Substitutions in an antibody Fv against a plasmid stabilization system protein

The binder covered a mostly helical surface of a plasmid stabilization system protein from Candidatus Jettenia, along with a short loop and part of a strand. That surface mixed hydrophobic side chains with acidic and basic ones.

Target sequence: MAWTIAFKKDVFKFLDKQDAKVQERIKESLRTLLACLNKGTMPQSEIDIKRLKGKRKGFMRMRIGKIRLLFKIETSLQKVTIYAINGFVAQSRINI

Starting design: VH: QVQLQQSGPELVKPGASVKISCKASGYTFTSRFISWVKQRPGEGPEWIGRILPGDGDTSSTGKFKDKATLTADKSSNTAYIHLSSLTSEDSAVYFCAREWLLGVLKYWGQGTTLTVSS VL: DIQMTQSPASLSASVGEAVTITCRLSENVIQDLAWYQQKQGKSPQLLVYRASNLAEGVPSRFSGSGSGTQFSLKINSLQPEDFGTYYCQHDFRTPFTFGGGTKLEIK

All structures and outcomes here were computed, and none was confirmed by experiment. Numbering is sequential along each chain. Binder residues are marked VH or VL, and unmarked residues belong to the target.

Round 1 changed VH arginine 32 to lysine in CDR-H1, and predicted binding was preserved. Lysine lost the salt bridge to Asp16 but kept the hydrogen bonds to the Asp16 and Gln18 backbone, suggesting that this bridge was dispensable. The starting design stayed.

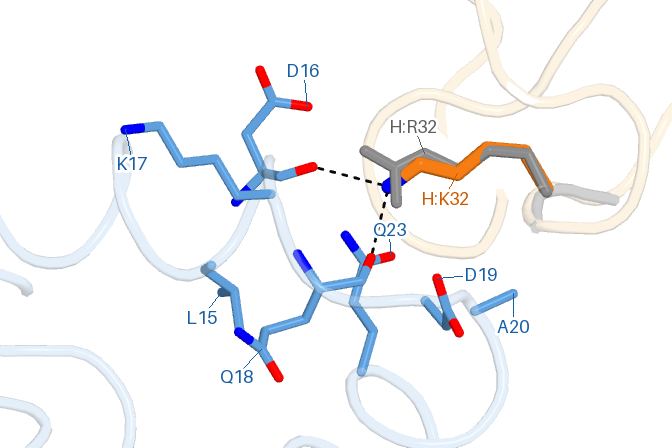
VH arginine 32 to lysine near Asp16 and Gln18, with the old side chain gray, the new one orange and target residues blue. The close-ups each come from a single predicted structure, whose polar contacts are dashed; only those that persist from model to model count as bonds in the text.

With VH leucine 52 to aspartate in CDR-H2, modelled binding in round 2 was unaffected. Nonpolar contact with Ala20 and Lys21 gave way to a salt bridge with Lys21, apparently an even trade that was not kept.

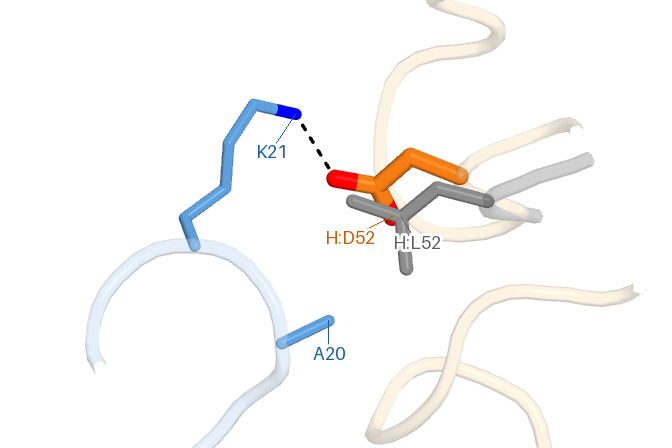
VH leucine 52 to aspartate beside Ala20 and Lys21.

Round 3 combined VH leucine 101 to valine and VH leucine 102 to phenylalanine in CDR-H3, and predicted binding went up. Valine still met Phe12, Leu15 and Asp16. Phenylalanine kept leucine's contacts with Gln23 and Lys27 and also reached Phe7, Leu15 and Ile26, while VH Arg98 gained a salt bridge to Asp16. Fuller coverage of the hydrophobic patch plausibly helped, though neither substitution was tested alone. Both were carried forward.

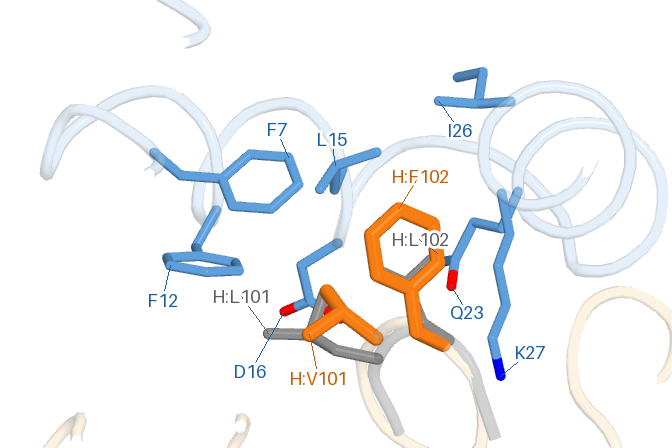
VH leucine 101 to valine and leucine 102 to phenylalanine among Phe7, Phe12, Leu15 and Ile26.

In round 4, VL tyrosine 49 to phenylalanine, a framework substitution, gave a binder predicted to be tighter. Both rings lay against Phe12, and VL Asn53 now joined them. Dropping the hydroxyl may have suited that nonpolar neighbor. This became the best design so far.

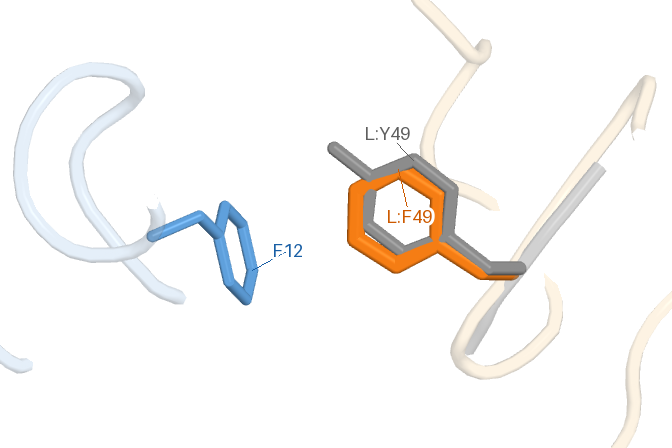
VL tyrosine 49 to phenylalanine beside Phe12.

The round 5 variant, with VH arginine 32 to serine, VH phenylalanine 33 to arginine and VL aspartate 32 to glutamate, was expected to bind about as well as the best design so far. Serine gave up the bonds to Asp16 and Gln18, the new arginine paired with Glu24, and glutamate kept the bridges to Lys27 and Arg31. Gains and losses may have cancelled, and nothing was kept.

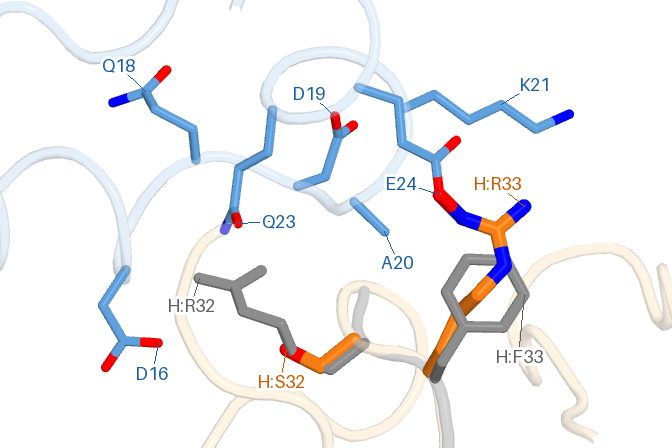
VH arginine 32 to serine and phenylalanine 33 to arginine near Asp16, Ala20 and Glu24.

Round 6 tried VH arginine 98 to proline with VL phenylalanine 49 to tryptophan, and the prediction fell far below the best design so far. Proline removed a salt bridge to Asp16 and may have distorted the base of CDR-H3. The new tryptophan still touched Phe12, but VH Trp100 no longer did. The pair was discarded.

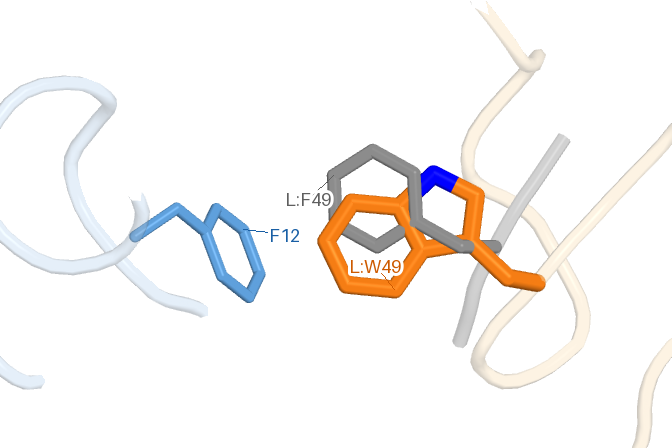
VL phenylalanine 49 to tryptophan beside Phe12.

When the binder took on VL phenylalanine 49 to isoleucine and VL asparagine 53 to threonine in round 7, its predicted engagement was impaired. Isoleucine still reached Phe12, but threonine only grazed it. Thinner coverage of that ring was a plausible cause, and neither was kept.

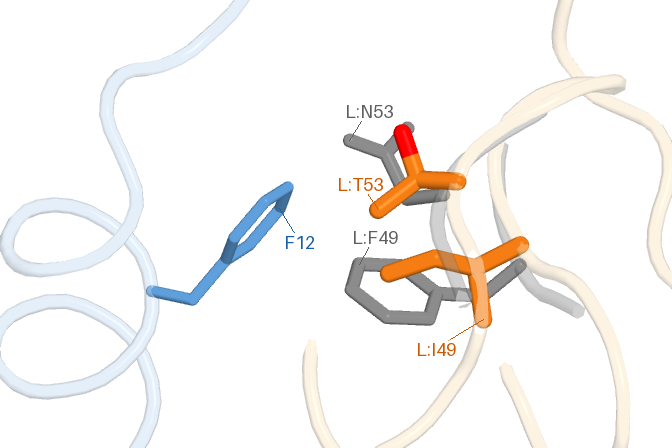
VL phenylalanine 49 to isoleucine and asparagine 53 to threonine around Phe12.

For round 8, VH phenylalanine 102 to histidine plus VL aspartate 32 to glutamine, modelled binding suffered badly. The smaller, more polar histidine added a hydrogen bond to the Gln23 backbone but lost Phe7 and Ile26. Neutral glutamine lost the bridges to Lys27 and Arg31. Either loss could have explained the drop, and both substitutions were rejected.

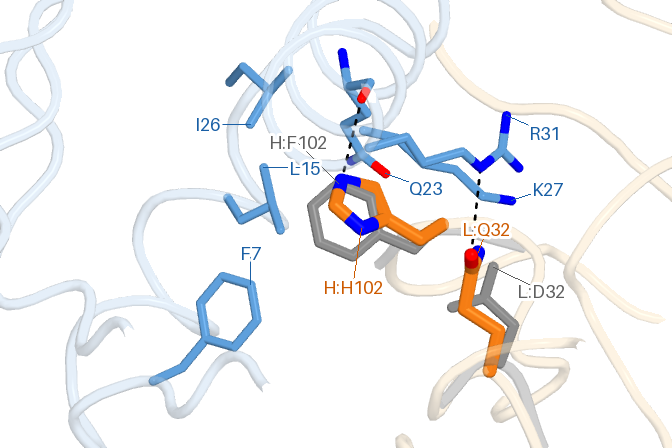
VH phenylalanine 102 to histidine and VL aspartate 32 to glutamine near Phe7, Ile26, Lys27 and Arg31.

Round 9 brought VH phenylalanine 33 to isoleucine, VL isoleucine 30 to leucine and VL arginine 50 to histidine, and predicted binding stayed put. Isoleucine still covered Ala20, and leucine stayed on the fringe near Arg31 and Leu34. Histidine kept Phe7 and traded Phe12 for a hydrogen bond to the Ile5 backbone. These sites seemed tolerant, but the design did not change.

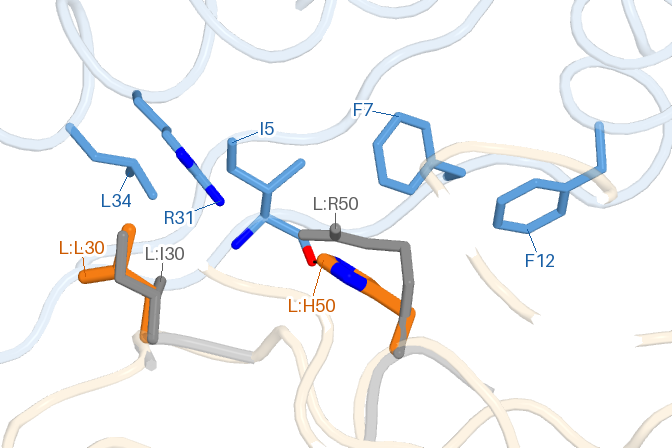
VL arginine 50 to histidine and isoleucine 30 to leucine near Ile5, Phe7, Phe12 and Leu34.

In round 10, VH arginine 50 to serine and VL arginine 50 to proline made a far looser binder in the model. Serine could not replace the salt bridge to Glu24. Proline kept Phe7 but lost Phe12, and may have strained CDR-L2. VH Leu52 also slipped off Ala20 and Lys21. Both arginines stayed.

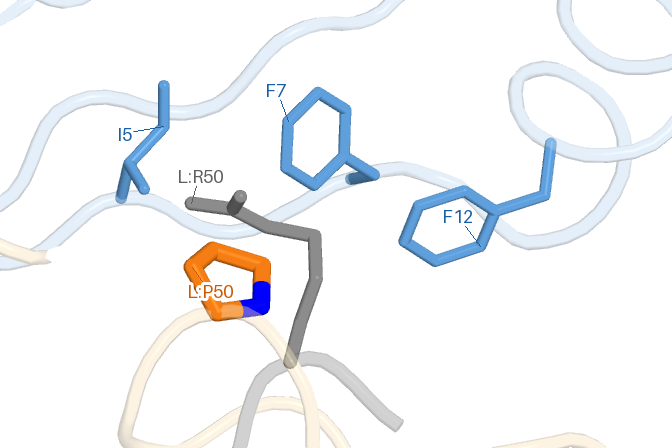
VL arginine 50 to proline near Ile5, Phe7 and Phe12.

The round 11 variant, with VH arginine 50 to methionine, VH valine 101 to isoleucine and VL phenylalanine 49 to methionine, was expected to bind less avidly. The Glu24 bridge disappeared again. The other two positions kept their contacts, but VH Trp100 and VL Arg50 left Phe12, so charge and packing may both have contributed. None was kept.

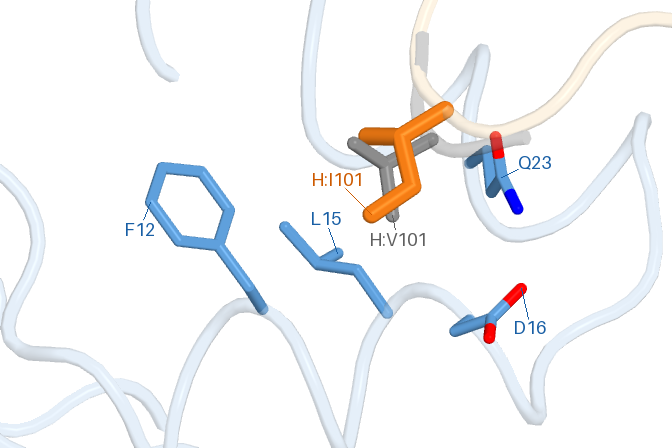
VH valine 101 to isoleucine beside Phe12, Leu15 and Asp16.

Round 12 paired VH serine 31 to alanine with VH aspartate 57 to glutamine, and the prediction came out level with the best design so far. Alanine kept the Asp19 contact and the backbone hydrogen bond to Ala20, which needs no hydroxyl. Glutamine gave up a salt bridge to Lys21, apparently at little cost. Neither was adopted.

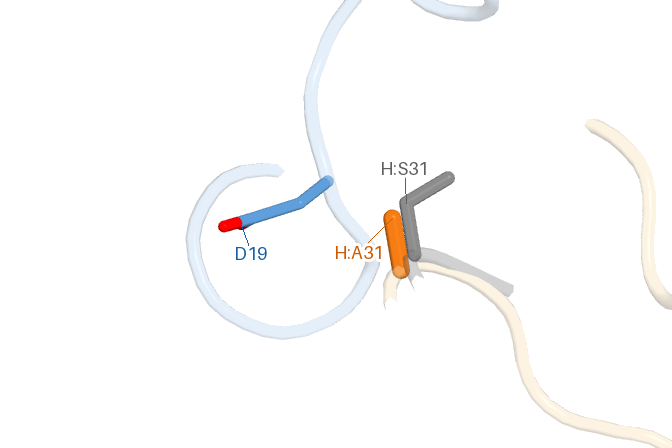
VH serine 31 to alanine beside Asp19.

With VH phenylalanine 102 to arginine and VL phenylalanine 49 back to tyrosine in round 13, predicted engagement was severely impaired. Arginine bridged to Glu24, but abandoned Phe7, Leu15 and Ile26 and put positive charge near Lys27 and Arg31. Tyrosine still met Phe12 but undid the round 4 substitution. The size of the drop suggested that arginine added a cost of its own, and both were rejected.

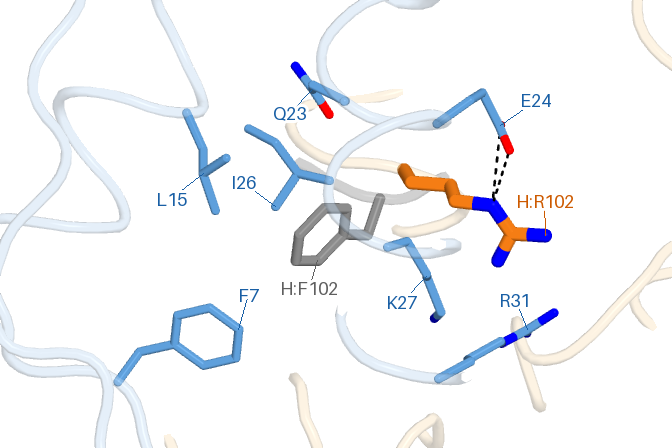
VH phenylalanine 102 to arginine among Phe7, Leu15, Glu24, Lys27 and Arg31.

For round 14, VH serine 31 to proline, VH leucine 52 to tryptophan and VH aspartate 55 to glutamate, modelled binding suffered. Proline preserved serine's contacts, and glutamate stayed at the edge of Lys21. Tryptophan held Lys21 but lost Ala20, and VH Arg32 lost its Asp16 bridge. Similar losses had been harmless earlier, so the contacts did not explain this result. The set was dropped.

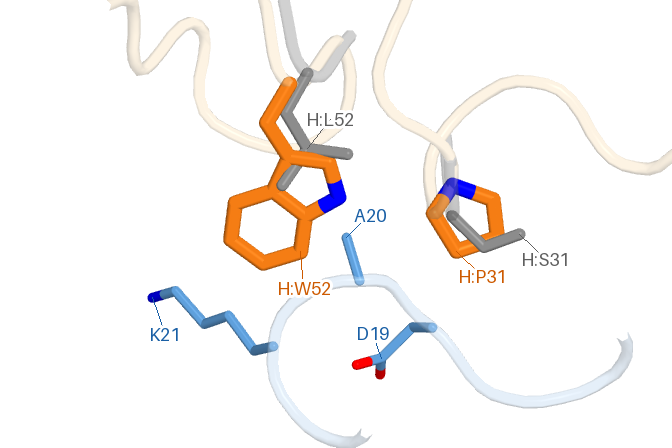
VH serine 31 to proline and leucine 52 to tryptophan near Asp19, Ala20 and Lys21.

Round 15 combined VL isoleucine 30 to glutamate, VL phenylalanine 49 to leucine and VL phenylalanine 92 to leucine, and predicted binding held steady. Glutamate gained a salt bridge to Arg31, perhaps offsetting the hold on that residue lost at VL 92. VL Leu49 still met Phe12, while VL Asp91 lost its Lys27 bridge. Nothing was carried forward.

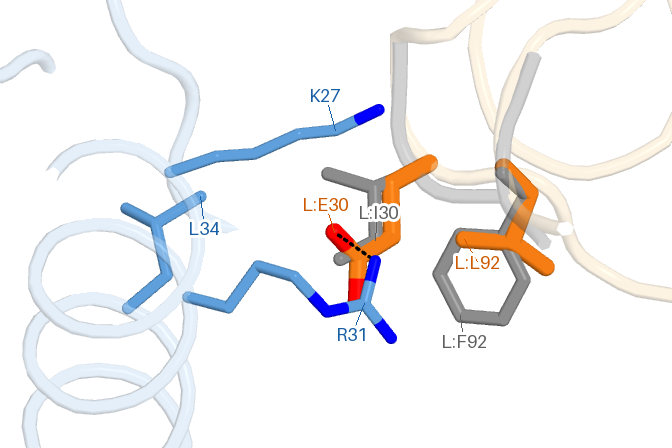
VL phenylalanine 92 to leucine and isoleucine 30 to glutamate near Lys27, Arg31 and Leu34.

In round 16, VH aspartate 55 to tyrosine, VH tryptophan 100 to lysine and VL asparagine 53 to glutamine gave a binder predicted to be far looser. Tyrosine leaned on Lys21. Lysine bridged to Asp16, but VH Arg32 and VH Arg98 lost their bridges to it. Both VH 100 and VL 53 let go of Phe12, and the new charge pair probably could not make up for that. All were discarded.

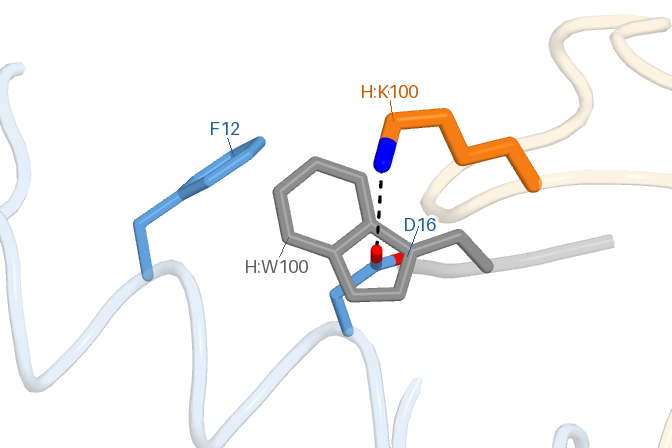
VH tryptophan 100 to lysine beside Phe12 and Asp16.

The round 17 variant, with VH arginine 50 to asparagine, VH phenylalanine 102 to tyrosine and VL phenylalanine 49 to glutamate, was expected to bind far less avidly. Asparagine lost Glu24, glutamate lost Phe12, and tyrosine left the hydrophobic patch to hydrogen bond with Glu24. The whole pose shifted, perhaps because polar groups had replaced nonpolar anchors. None was kept.

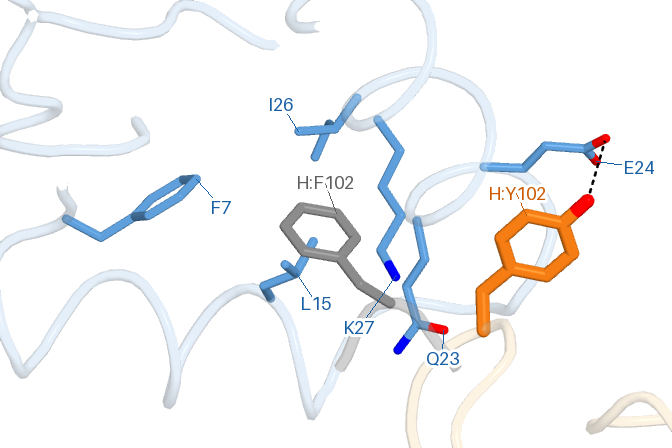
VH phenylalanine 102 to tyrosine near Phe7, Leu15, Glu24 and Ile26.

Round 18 tried VH arginine 32 to lysine, VH leucine 52 to tyrosine and VL aspartate 91 to glutamine, and the prediction rose above the best design so far. Tyrosine kept Ala20 and Lys21 and added packing and a hydrogen bond with Asp19. Lysine and glutamine gave up salt bridges to Asp16 and Lys27, respectively, but kept their backbone-mediated hydrogen bonds. Tyrosine's added reach was a plausible contributor, though it was never isolated. All three were kept.

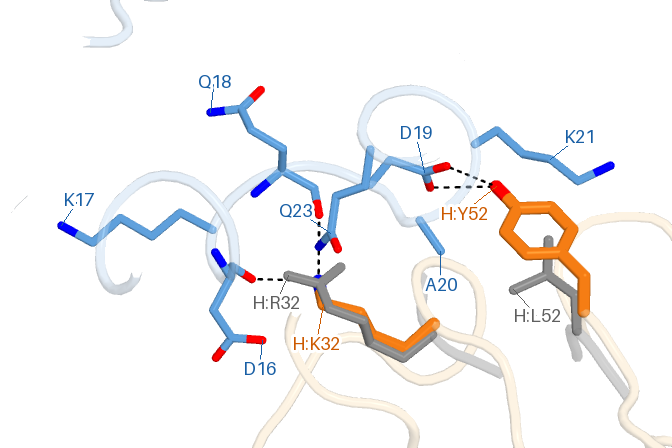
VH arginine 32 to lysine and leucine 52 to tyrosine near Asp16, Gln18, Asp19 and Lys21.

That design was the overall best, with a confidently modelled interface and predicted binding far better than at the start. It carried VH Lys32, VH Tyr52, VH Val101, VH Phe102, VL Phe49 and VL Gln91.

Final design: VH: QVQLQQSGPELVKPGASVKISCKASGYTFTSKFISWVKQRPGEGPEWIGRIYPGDGDTSSTGKFKDKATLTADKSSNTAYIHLSSLTSEDSAVYFCAREWVFGVLKYWGQGTTLTVSS VL: DIQMTQSPASLSASVGEAVTITCRLSENVIQDLAWYQQKQGKSPQLLVFRASNLAEGVPSRFSGSGSGTQFSLKINSLQPEDFGTYYCQHQFRTPFTFGGGTKLEIK

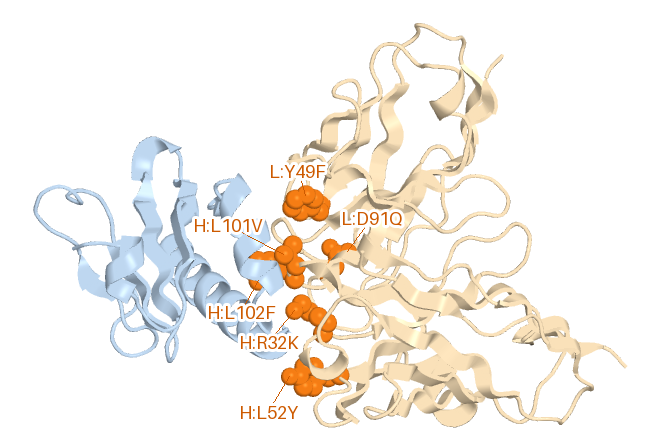
The final complex, with the target pale blue, the binder pale orange and side chains that differ from the start as orange spheres.

Overall, the predictions favored nonpolar coverage of Phe7, Phe12, Leu15 and Ile26. That meant phenylalanine at VH 102, a small aliphatic residue at VH 101, and VH Trp100, VL Phe49 and VL Asn53 around Phe12. At the rim, the best model had tyrosine at VH 52 reaching Asp19, and opposite charges at VH Arg50 for Glu24, VH Arg98 for Asp16 and VL Asp32 for Arg31. The salt bridges from VH 32, VH 57 and VL 91 looked expendable.

The predictions argued against polar or charged side chains at VH 102, lysine at VH 100, glutamate at VL 49, proline at VH 98 or VL 50, and removing the charge at VH 50 or VL 32. Each of these came with other substitutions, so their individual costs remained uncertain.